Nanobody variants against a bacterial histidine-pathway isomerase

The nanobody covers a mostly helical surface, edged by loops, where charged side chains lie among small nonpolar patches. This surface belongs to 1-(5-phosphoribosyl)-5-[(5-phosphoribosylamino)methylideneamino] imidazole-4-carboxamide isomerase from Pseudomonadota. Every structure and outcome here reflects a prediction of the interface, not a laboratory measurement.

Target sequence: MRLFQGDFDRQTIYGKDPVALAGSYQTMGFSNLHIVDLDGARSGQQENQAIIRSIIDSSELAVQVGGGIRSAQQLESWLDAGVARVVIGSLAIIRPRLVSEWLVSYGPEKIVLALDVTLDETGTPQLATHGWTRPGNITLWQCIDTYLDVGLQHVLCTDISRDGAMTGPNIELYAQLIGKYPQIQLQASGGVRDINDLKALDRIGLPAAISGRALLDGKIDSTELTTFLPAA

Starting nanobody: QVQLVESGGGLVQVGGSLRLSCVVSGSVSISAYIGWYRQAPGKRREMVADIFRFGGAEYAGSVKGRFTISRDNAKKTSYLQMNNVKPEDTGVYYCRLLSRGIYWGQGTQVTVSS

Co-folded model of the target and the binder:
């Protein structure tokens, strides 16, 4: 299982030295940065891209970025900045034909679908629509099946009922995803409390996990992460 | 090799009906989306209708309620039923398949006469 650095956010980008911080994560053994929450600053998108380009040019890190991407121009701008992948969230639910065209046109290896779910009363993962009122629920399974037809490779799945809830990751959900979609490069996010949760995710054969609050809060130190990071 | 072959175009009178067919052949299944686009002389190609593999059709506002898209996955065929046609429906109609690639047919002419 690969561990992505997921604590690199908008406040970090505008911090004292984001390039040096990214270099320190590479020295720890991270090979991937997961950078989201870049939405909301109209004047800041070009500045964000310049900072991300500086990180890419000064390191061996693969960077994936997301937040507010709604047009092909925005997606192309990030790819031109040298990001490894662009993370698409609610647009994948709202405009599935457009996102399907992007997977084909830009390559499925360049796009991550970030699919937030909640479990219903029968345990079925339902997609969260983030302020869209949509009659009838769309399940995680229906969404992934749709995109497999156009070559979907990368899925980031978050059980939003467990995000920040200190109850651990949804191991059963991720095990079902791995069993049902072995061709998908699955990234898990949310609910990691300690190293034992990372070990549980690794035991089920998960390809990747996003490190969150637990690393930042010191609950998992760098010596505990050695198993999940390549030797420097 | 993937081929899309449209048929059923021709001359139709205002208020009339016409049915277009698109047959997909080759190593690709009719998977994610199959749809119909049209191009009038001097204009950009525009989406007319599109249908997902398990149903769920989308229509341009100008044809909603008049045109119906359907698909037969076993025959690898899409149909566009054009009812109550108008002069602005005149153009070349192209079939498009969205799967692991984007594939286009060569087009079929529809001419609406008064």
């Amino acid at each position: 299982m690969r561990l992505f650095q997921g604590d690199f956010d908008r406040q970090t980008i505008y911090g004292k030295d984001p390039v040096a911080l990214a270099g320190s994560y590479q020295t720890m053994g991270f090979s991937n940065l997961h950078i989201v929450d870049l939405d909301g600053a109209r004047s800041g998108q070009q500045e964000n891209q310049a900072i991300i380009r500086s990180i890419i040019d000064s390191s061996e890190l693969a960077v994936q970025v997301g937040g507010g991407i709604r047009s092909a121009q925005q997606l192309e701008s990030w790819l031109d900045a040298g990001v490894a992948r662009v993370v698409i969230g609610s647009l994948a639910i709202i405009r599935p034909r457009l996102v399907s065209e992007w997977l084909v046109s830009y390559g499925p290896e360049k796009i991550v679908l970030a699919l937030d779910v909640t479990l219903d009363e029968t345990g079925t993962p339902q997609l969260a629509t983030h302020g869209w009122t949509r009659p009838g629920n769309i399940t995680l399974w229906q969404c992934i099946d749709t995109y497999l037809d156009v070559g979907l490779q990368h899925v980031l799945c978050t059980d939003i009922s467990r995000d920040g809830a200190m109850t651990g990751p949804n191991i059963e959900l991720y095990a079902q995803l791995i069993g049902k979609y072995p061709q998908i490069q699955l990234q898990a996010s949310g609910g990691v409390r300690d190293i034992n949760d990372l070990k549980a995710l690794d035991r089920i054969g998960l390809p990747a996990a996003i490190s969150g609050r637990a690393l930042l809060d010191g609950k998992i130190d760098s010596t505990e992460l050695t198993t999940f990071l390549p030797a420097a | 090799q993937v081929q899309l072959v449209e048929s059923g175009g021709g001359l139709v009178q205002v208020g009339g009906s016409l049915r277009l067919s698109c047959v997909v052949s080759g190593s690709v299944s009719i998977s994610a989306y199959i749809g119909w686009y049209r191009q009038a002389p001097g204009k950009r190609r525009e989406m007319v209708a599109d249908i997902f593999r398990f149903g769920g059709a989308e229509y341009a506002g100008s044809v909603k309620g008049r045109f119906t898209i359907s698909r037969d996955n076993a025959k690898k065929t899409s149909y566009l039923q054009m009812n109550n046609v108008k002069p602005e429906d005149t153009g070349v109609y192209y079939c498009r398949l969205l799967s692991r690639g984007i594939y286009w047919g060569q087009g079929t002419q529809v001419t609406v006469s008064s």

Residues are numbered sequentially along each chain, not by an antibody scheme, and CDR1, CDR2 and CDR3 are the nanobody's variable loops. Each variant is made from and compared with the working design, the best one so far.

1. Q: What happens with Y33L in CDR1 and S99G in CDR3? A: The prediction is essentially level, and the starting sequence remains the working design. Binder Tyr33 rests against target Arg97, which the smaller leucine only grazes, while position 99 stays in faint contact with the target. Binder Phe52 gains packing against target Pro96 and Arg97, and the backbone of binder Gly56 hydrogen-bonds to that arginine, but binder Arg100 leaves target Val150. These gains and losses may cancel.

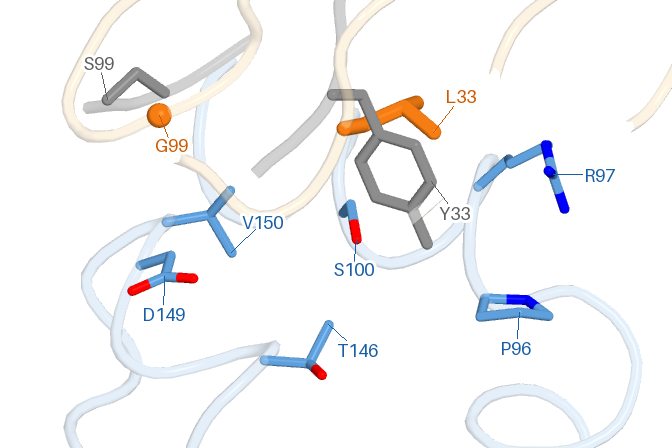
Y33L and S99G, with old side chains in gray, new ones in orange, and target residues including Arg97, Asp149 and Val150 in blue. In every panel, a dashed line is a polar contact in that particular model; only those that persist from model to model count as bonds in the text.

2. Q: How does the design fare with I30S in CDR1 and F54Y in CDR2? A: The modelled interface improves, and both swaps are carried forward. Neither old residue has a steady target contact, whereas Ser30 settles against target Asp149 and Tyr54 brushes target Asp145. Hydroxyl groups plausibly suit this acidic stretch better than purely nonpolar side chains, though neither swap can be credited alone.

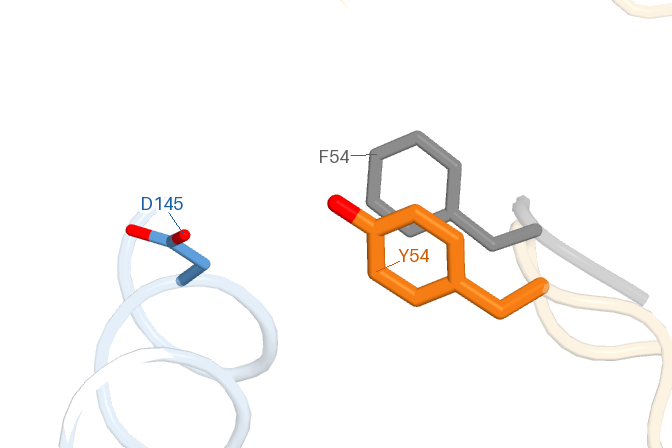
F54Y beside target Asp145.

3. Q: Does R53K, which exchanges one positive CDR2 residue for another, matter? A: It is predicted to boost binding, so Lys53 joins the working design. Both arginine and lysine form a salt bridge with target Asp149, and elsewhere binder Asp50 loses its bridge to target Arg97. The contacts do not explain the gain.

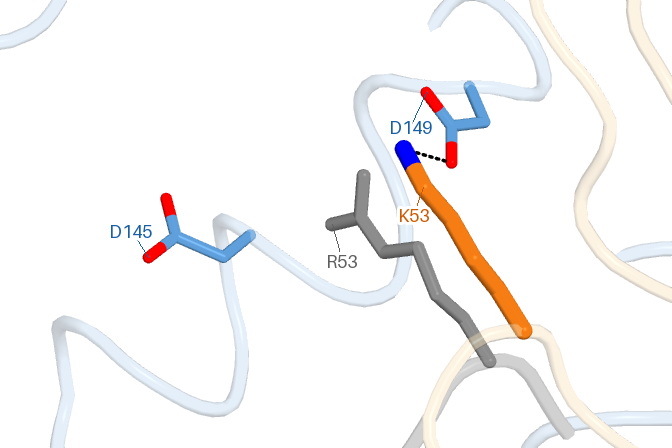
R53K with target Asp145 and Asp149.

4. Q: What follows from G56F in CDR2 together with I102T in CDR3? A: This variant comes out far behind in the prediction and is dropped. Binder Ile102 lies against target Val104, which the smaller, more polar threonine hardly reaches. Position 56 has no steady partner before or after. Binder Tyr33 gains contact with target Pro96, and binder Arg100 hydrogen-bonds to the backbone of target Leu148. Lost nonpolar packing may contribute to the decline, but the pair leaves each swap's share unclear.

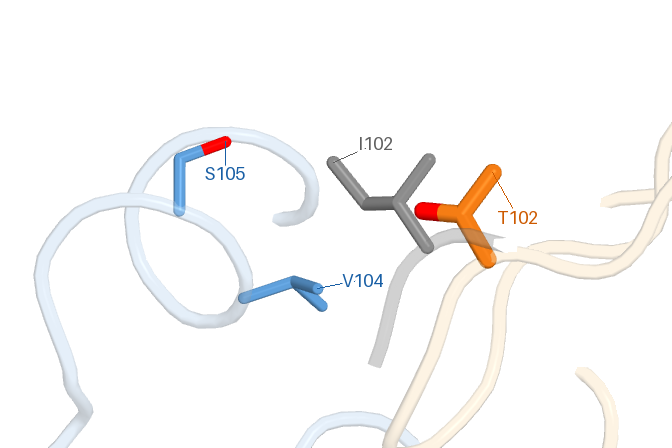
I102T near target Val104 and Ser105.

5. Q: What does I102T do by itself? A: The swap is predicted to destabilize the complex, so Ile102 stays. Contact with target Val104 again fades, and the salt bridge to target Arg97 passes from binder Glu58 to Asp50. The valine probably favors a greasy partner. The setback is smaller than in variant 4, which suggests that G56F adds a cost in that pairing.

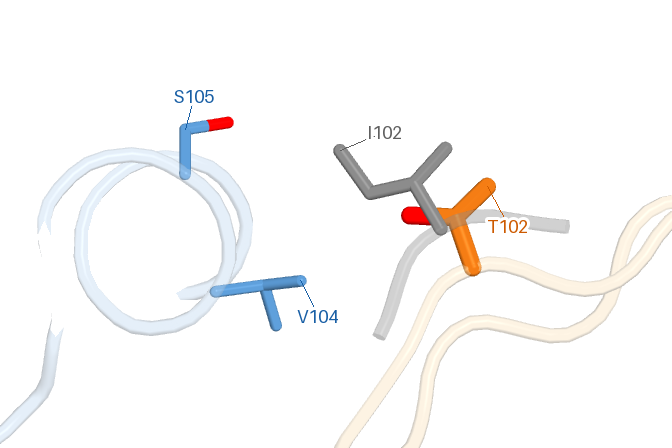
I102T as a single swap, with target Val104 and Ser105.

6. Q: How does the complex respond to D50F in CDR2 and S99V in CDR3? A: The modelled interface deteriorates sharply, and neither swap is kept. In the working design, Asp50 sits against target Arg97, and Ser99 skims target Val104, Asp149 and Val150. The variant cannot be placed reliably on the target, so its contacts are unknown. Replacing an acid beside the arginine with a bulky ring could be responsible, as could a branched side chain at 99.

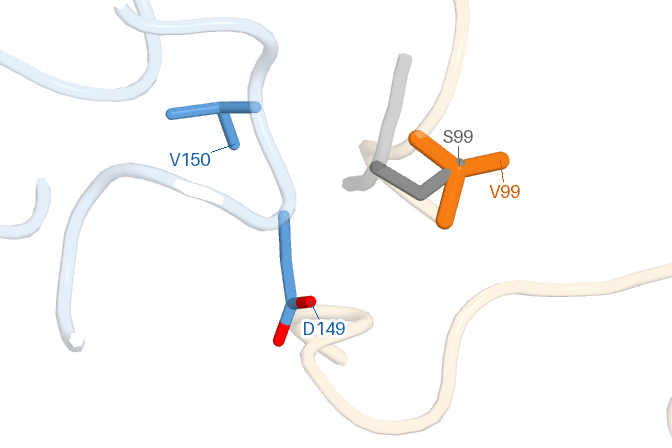
S99V near target Asp149 and Val150, with the variant superimposed on the earlier design's pose.

7. Q: What is the effect of E58Q in CDR2 with R96Y in CDR3? A: The pair is predicted to diminish binding greatly, leaving the working design unchanged. Binder Glu58 forms a salt bridge with target Arg97, and binder Arg96 forms another with target Glu101, despite lying near the positive Arg97. The swaps remove both binder charges, and no trustworthy binding arrangement emerges. Losing the bridges is a likely cause, although their separate contributions are unresolved.

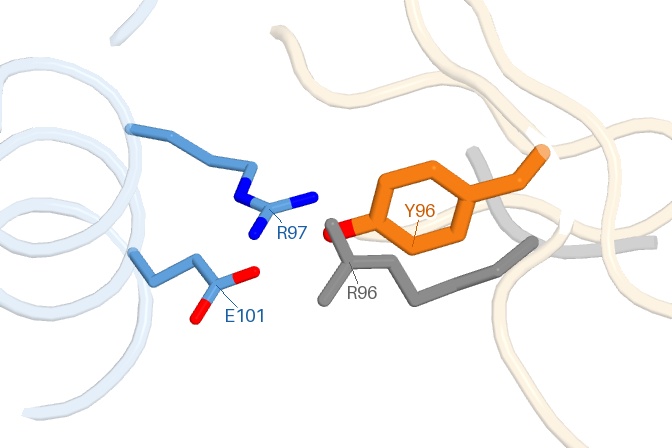
R96Y with target Arg97 and Glu101.

8. Q: Where do S30T in CDR1 and G56F in CDR2 leave the design? A: They leave it about even in the prediction and are not adopted. Binder Ser30 nestles against target Asp149 and hydrogen-bonds to its backbone, while threonine makes only glancing contact. Phe56 just reaches target Arg134, and binder Met47 meets target Arg97, perhaps offsetting the lost bond.

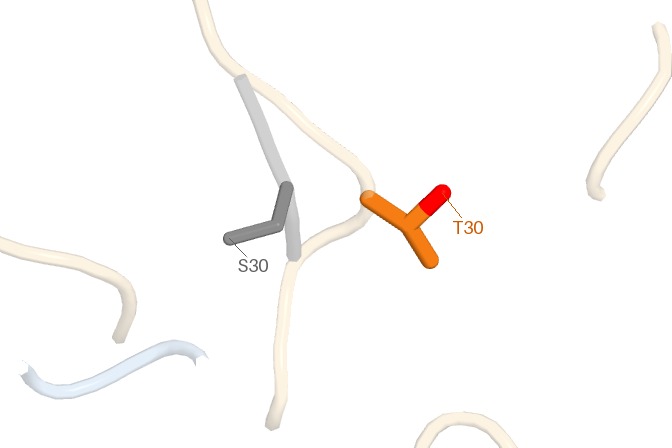
S30T, with the old binder superimposed on the new pose and no target residue near enough to show.

9. Q: How does I102V in CDR3 compare? A: It comes out behind in the prediction, and isoleucine is retained. Like threonine, valine scarcely reaches target Val104, and binder Asp50 again replaces Glu58 in the bridge to target Arg97. Valine is nonpolar but one carbon shorter than isoleucine, so the position seems to need reach as well as a greasy surface.

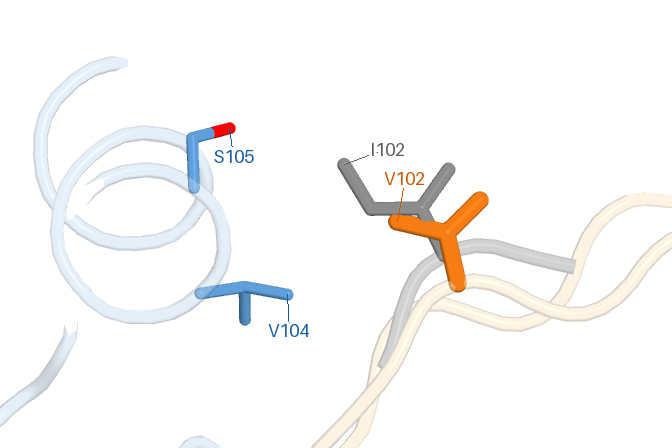
I102V next to target Val104 and Ser105.

10. Q: What comes of the CDR1 swaps S30I and A32S? A: Together they are predicted to diminish binding, so both are set aside. Isoleucine at 30 gives up serine's packing and hydrogen bond with target Asp149. Position 32 remains a marginal contact, now also brushing target Ser100. Binder Ser31 moves against target Asp149, and binder Met47 and Asp50 gain interactions with target Arg97. The result fits a preference for a small hydroxyl-bearing residue at 30, though A32S may share the cost.

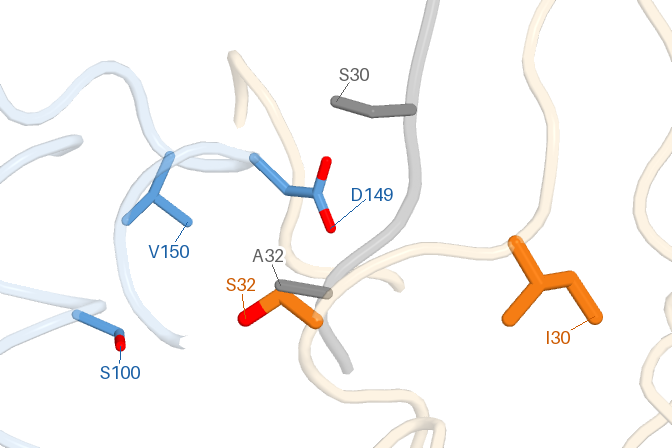
A32S and S30I with target Ser100, Asp149 and Val150.

11. Q: What happens when S99Q in CDR3 is the only swap? A: The modelled interface deteriorates badly, and Ser99 stays. Glutamine makes the same faint contacts as serine with target Val104, Asp149 and Val150. Elsewhere, target Glu101 gains a hydrogen bond from binder Tyr37 but also ends up near binder Asp50, another negative charge. A larger residue at 99 may shift the binder unfavorably, which would fit the results with glycine and valine in variants 1 and 6.

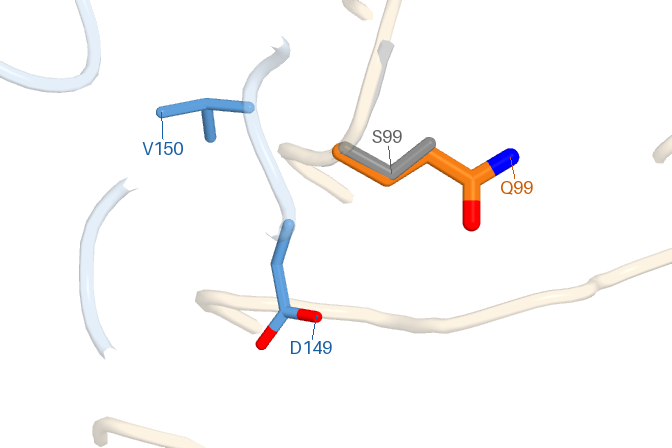
S99Q beside target Asp149 and Val150.

12. Q: How do S30Y in CDR1 and S99L in CDR3 perform? A: They are predicted to destabilize the complex severely and are discarded. Leu99 does press against target Asp149, but Tyr30 loses serine's hold on that residue. Binder Arg100 leaves target Gly151, and binder Asp50, while regaining its bridge to target Arg97, again approaches target Glu101. Extra bulk at either position could be the cause.

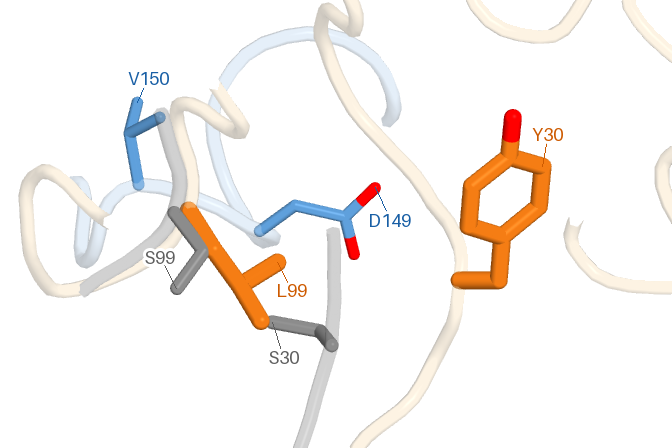
S99L and S30Y with target Asp149 and Val150.

13. Q: What does Y33I in CDR1 bring? A: The variant falls far behind in the prediction, so Tyr33 remains. Tyrosine lies against target Arg97 and Ser100 and hydrogen-bonds to the Arg97 backbone, whereas isoleucine keeps only the Arg97 packing. Binder Phe52 also shifts from target Thr146 to Pro96 and Arg97. The lost ring and hydroxyl probably matter here. However, leucine is tolerated alongside S99G in variant 1, so isoleucine's shape or the surrounding sequence may also count.

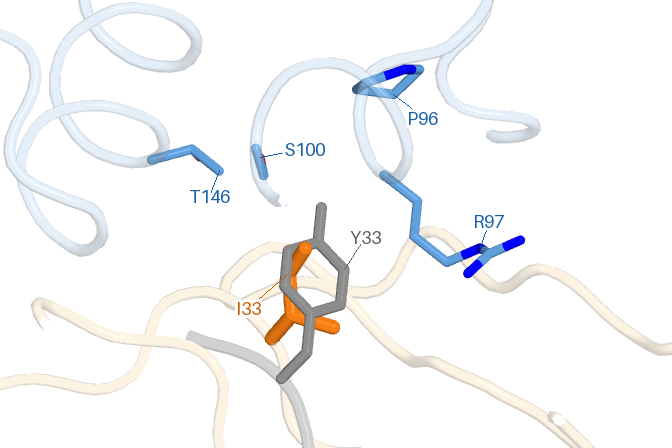
Y33I among target Pro96, Arg97, Ser100 and Thr146.

14. Q: What results from the CDR2 swaps F52D and G56F? A: The pair is predicted to stabilize the complex, and both enter the working design. Position 52 trades packing against target Thr146 for a salt bridge with target Arg134. Where Gly56 has no steady partner, Phe56 lies against target Arg134 and Pro135. Binder Tyr33 now covers target Thr146, binder Tyr54 meets target Gln142, and binder Arg100 hydrogen-bonds to the backbone of target Leu148. Since G56F brings no net gain in variants 4 and 8, the acid may hold the arginine where the ring can use it, but F52D is never tested alone.

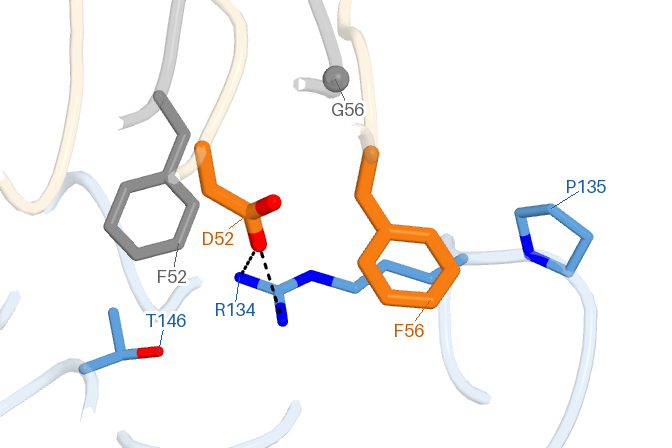
G56F and F52D with target Arg134, Pro135 and Thr146.

15. Q: How does the design respond to Y54I in CDR2 and L98G in CDR3? A: Predicted binding diminishes steeply, and neither swap is taken up. Binder Tyr54 contacts target Gln142 and hydrogen-bonds to target Asp145, while binder Leu98 sits among target Ser100, Glu101, Val104 and Val150. The variant's placement is too uncertain to read contacts from. Glycine probably leaves a central gap, and isoleucine has no hydroxyl to offer, so either swap could be costly.

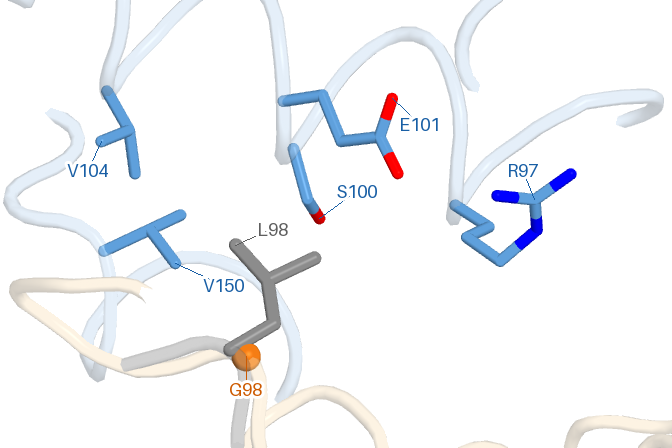
L98G with target Arg97, Ser100, Glu101, Val104 and Val150.

The best design overall is variant 14, which carries I30S, F52D, R53K, F54Y and G56F. It comes out far ahead of the start in the prediction, with a confidently modelled interface.

Final nanobody: QVQLVESGGGLVQVGGSLRLSCVVSGSVSSSAYIGWYRQAPGKRREMVADIDKYGFAEYAGSVKGRFTISRDNAKKTSYLQMNNVKPEDTGVYYCRLLSRGIYWGQGTQVTVSS

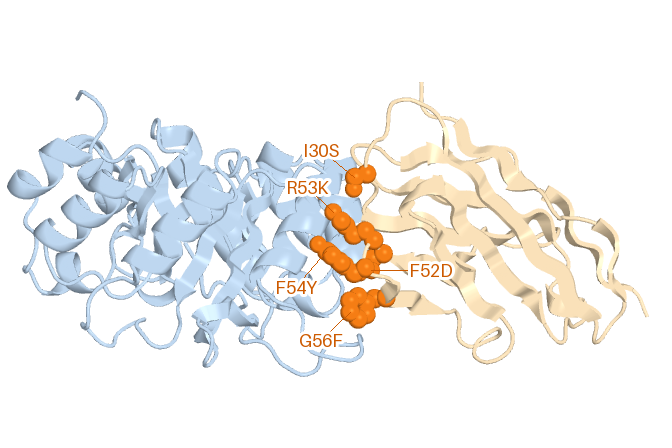
The whole final complex, with the target in pale blue, the binder in pale orange and the side chains that differ from the start as orange spheres.

The predictions favor a binder that matches this target's scattered charges. Binder Asp52 and Glu58 pair with target Arg134 and Arg97, respectively, while binder Lys53 and Arg96 pair with target Asp149 and Glu101. Binder Tyr33, Asp50 and framework Tyr37 also surround target Arg97. Hydroxyls on binder Ser30 and Tyr54 suit the acidic helix bearing target Asp149 and Asp145.

For packing, the predictions favor leucine at binder position 98 and isoleucine at 102 against target Val104. An aromatic ring at 56, accompanied by the acid at 52, covers target Arg134 and Pro135, and binder Arg100 holds the target backbone at Leu148 and Asp149.

They disfavor anything larger than serine at binder position 99, shorter side chains at 102, and isoleucine at 33. On the less certain evidence of paired swaps, they also argue against bulk at 30 or 50, removing the charges at 58 and 96, and giving up Tyr54 and Leu98.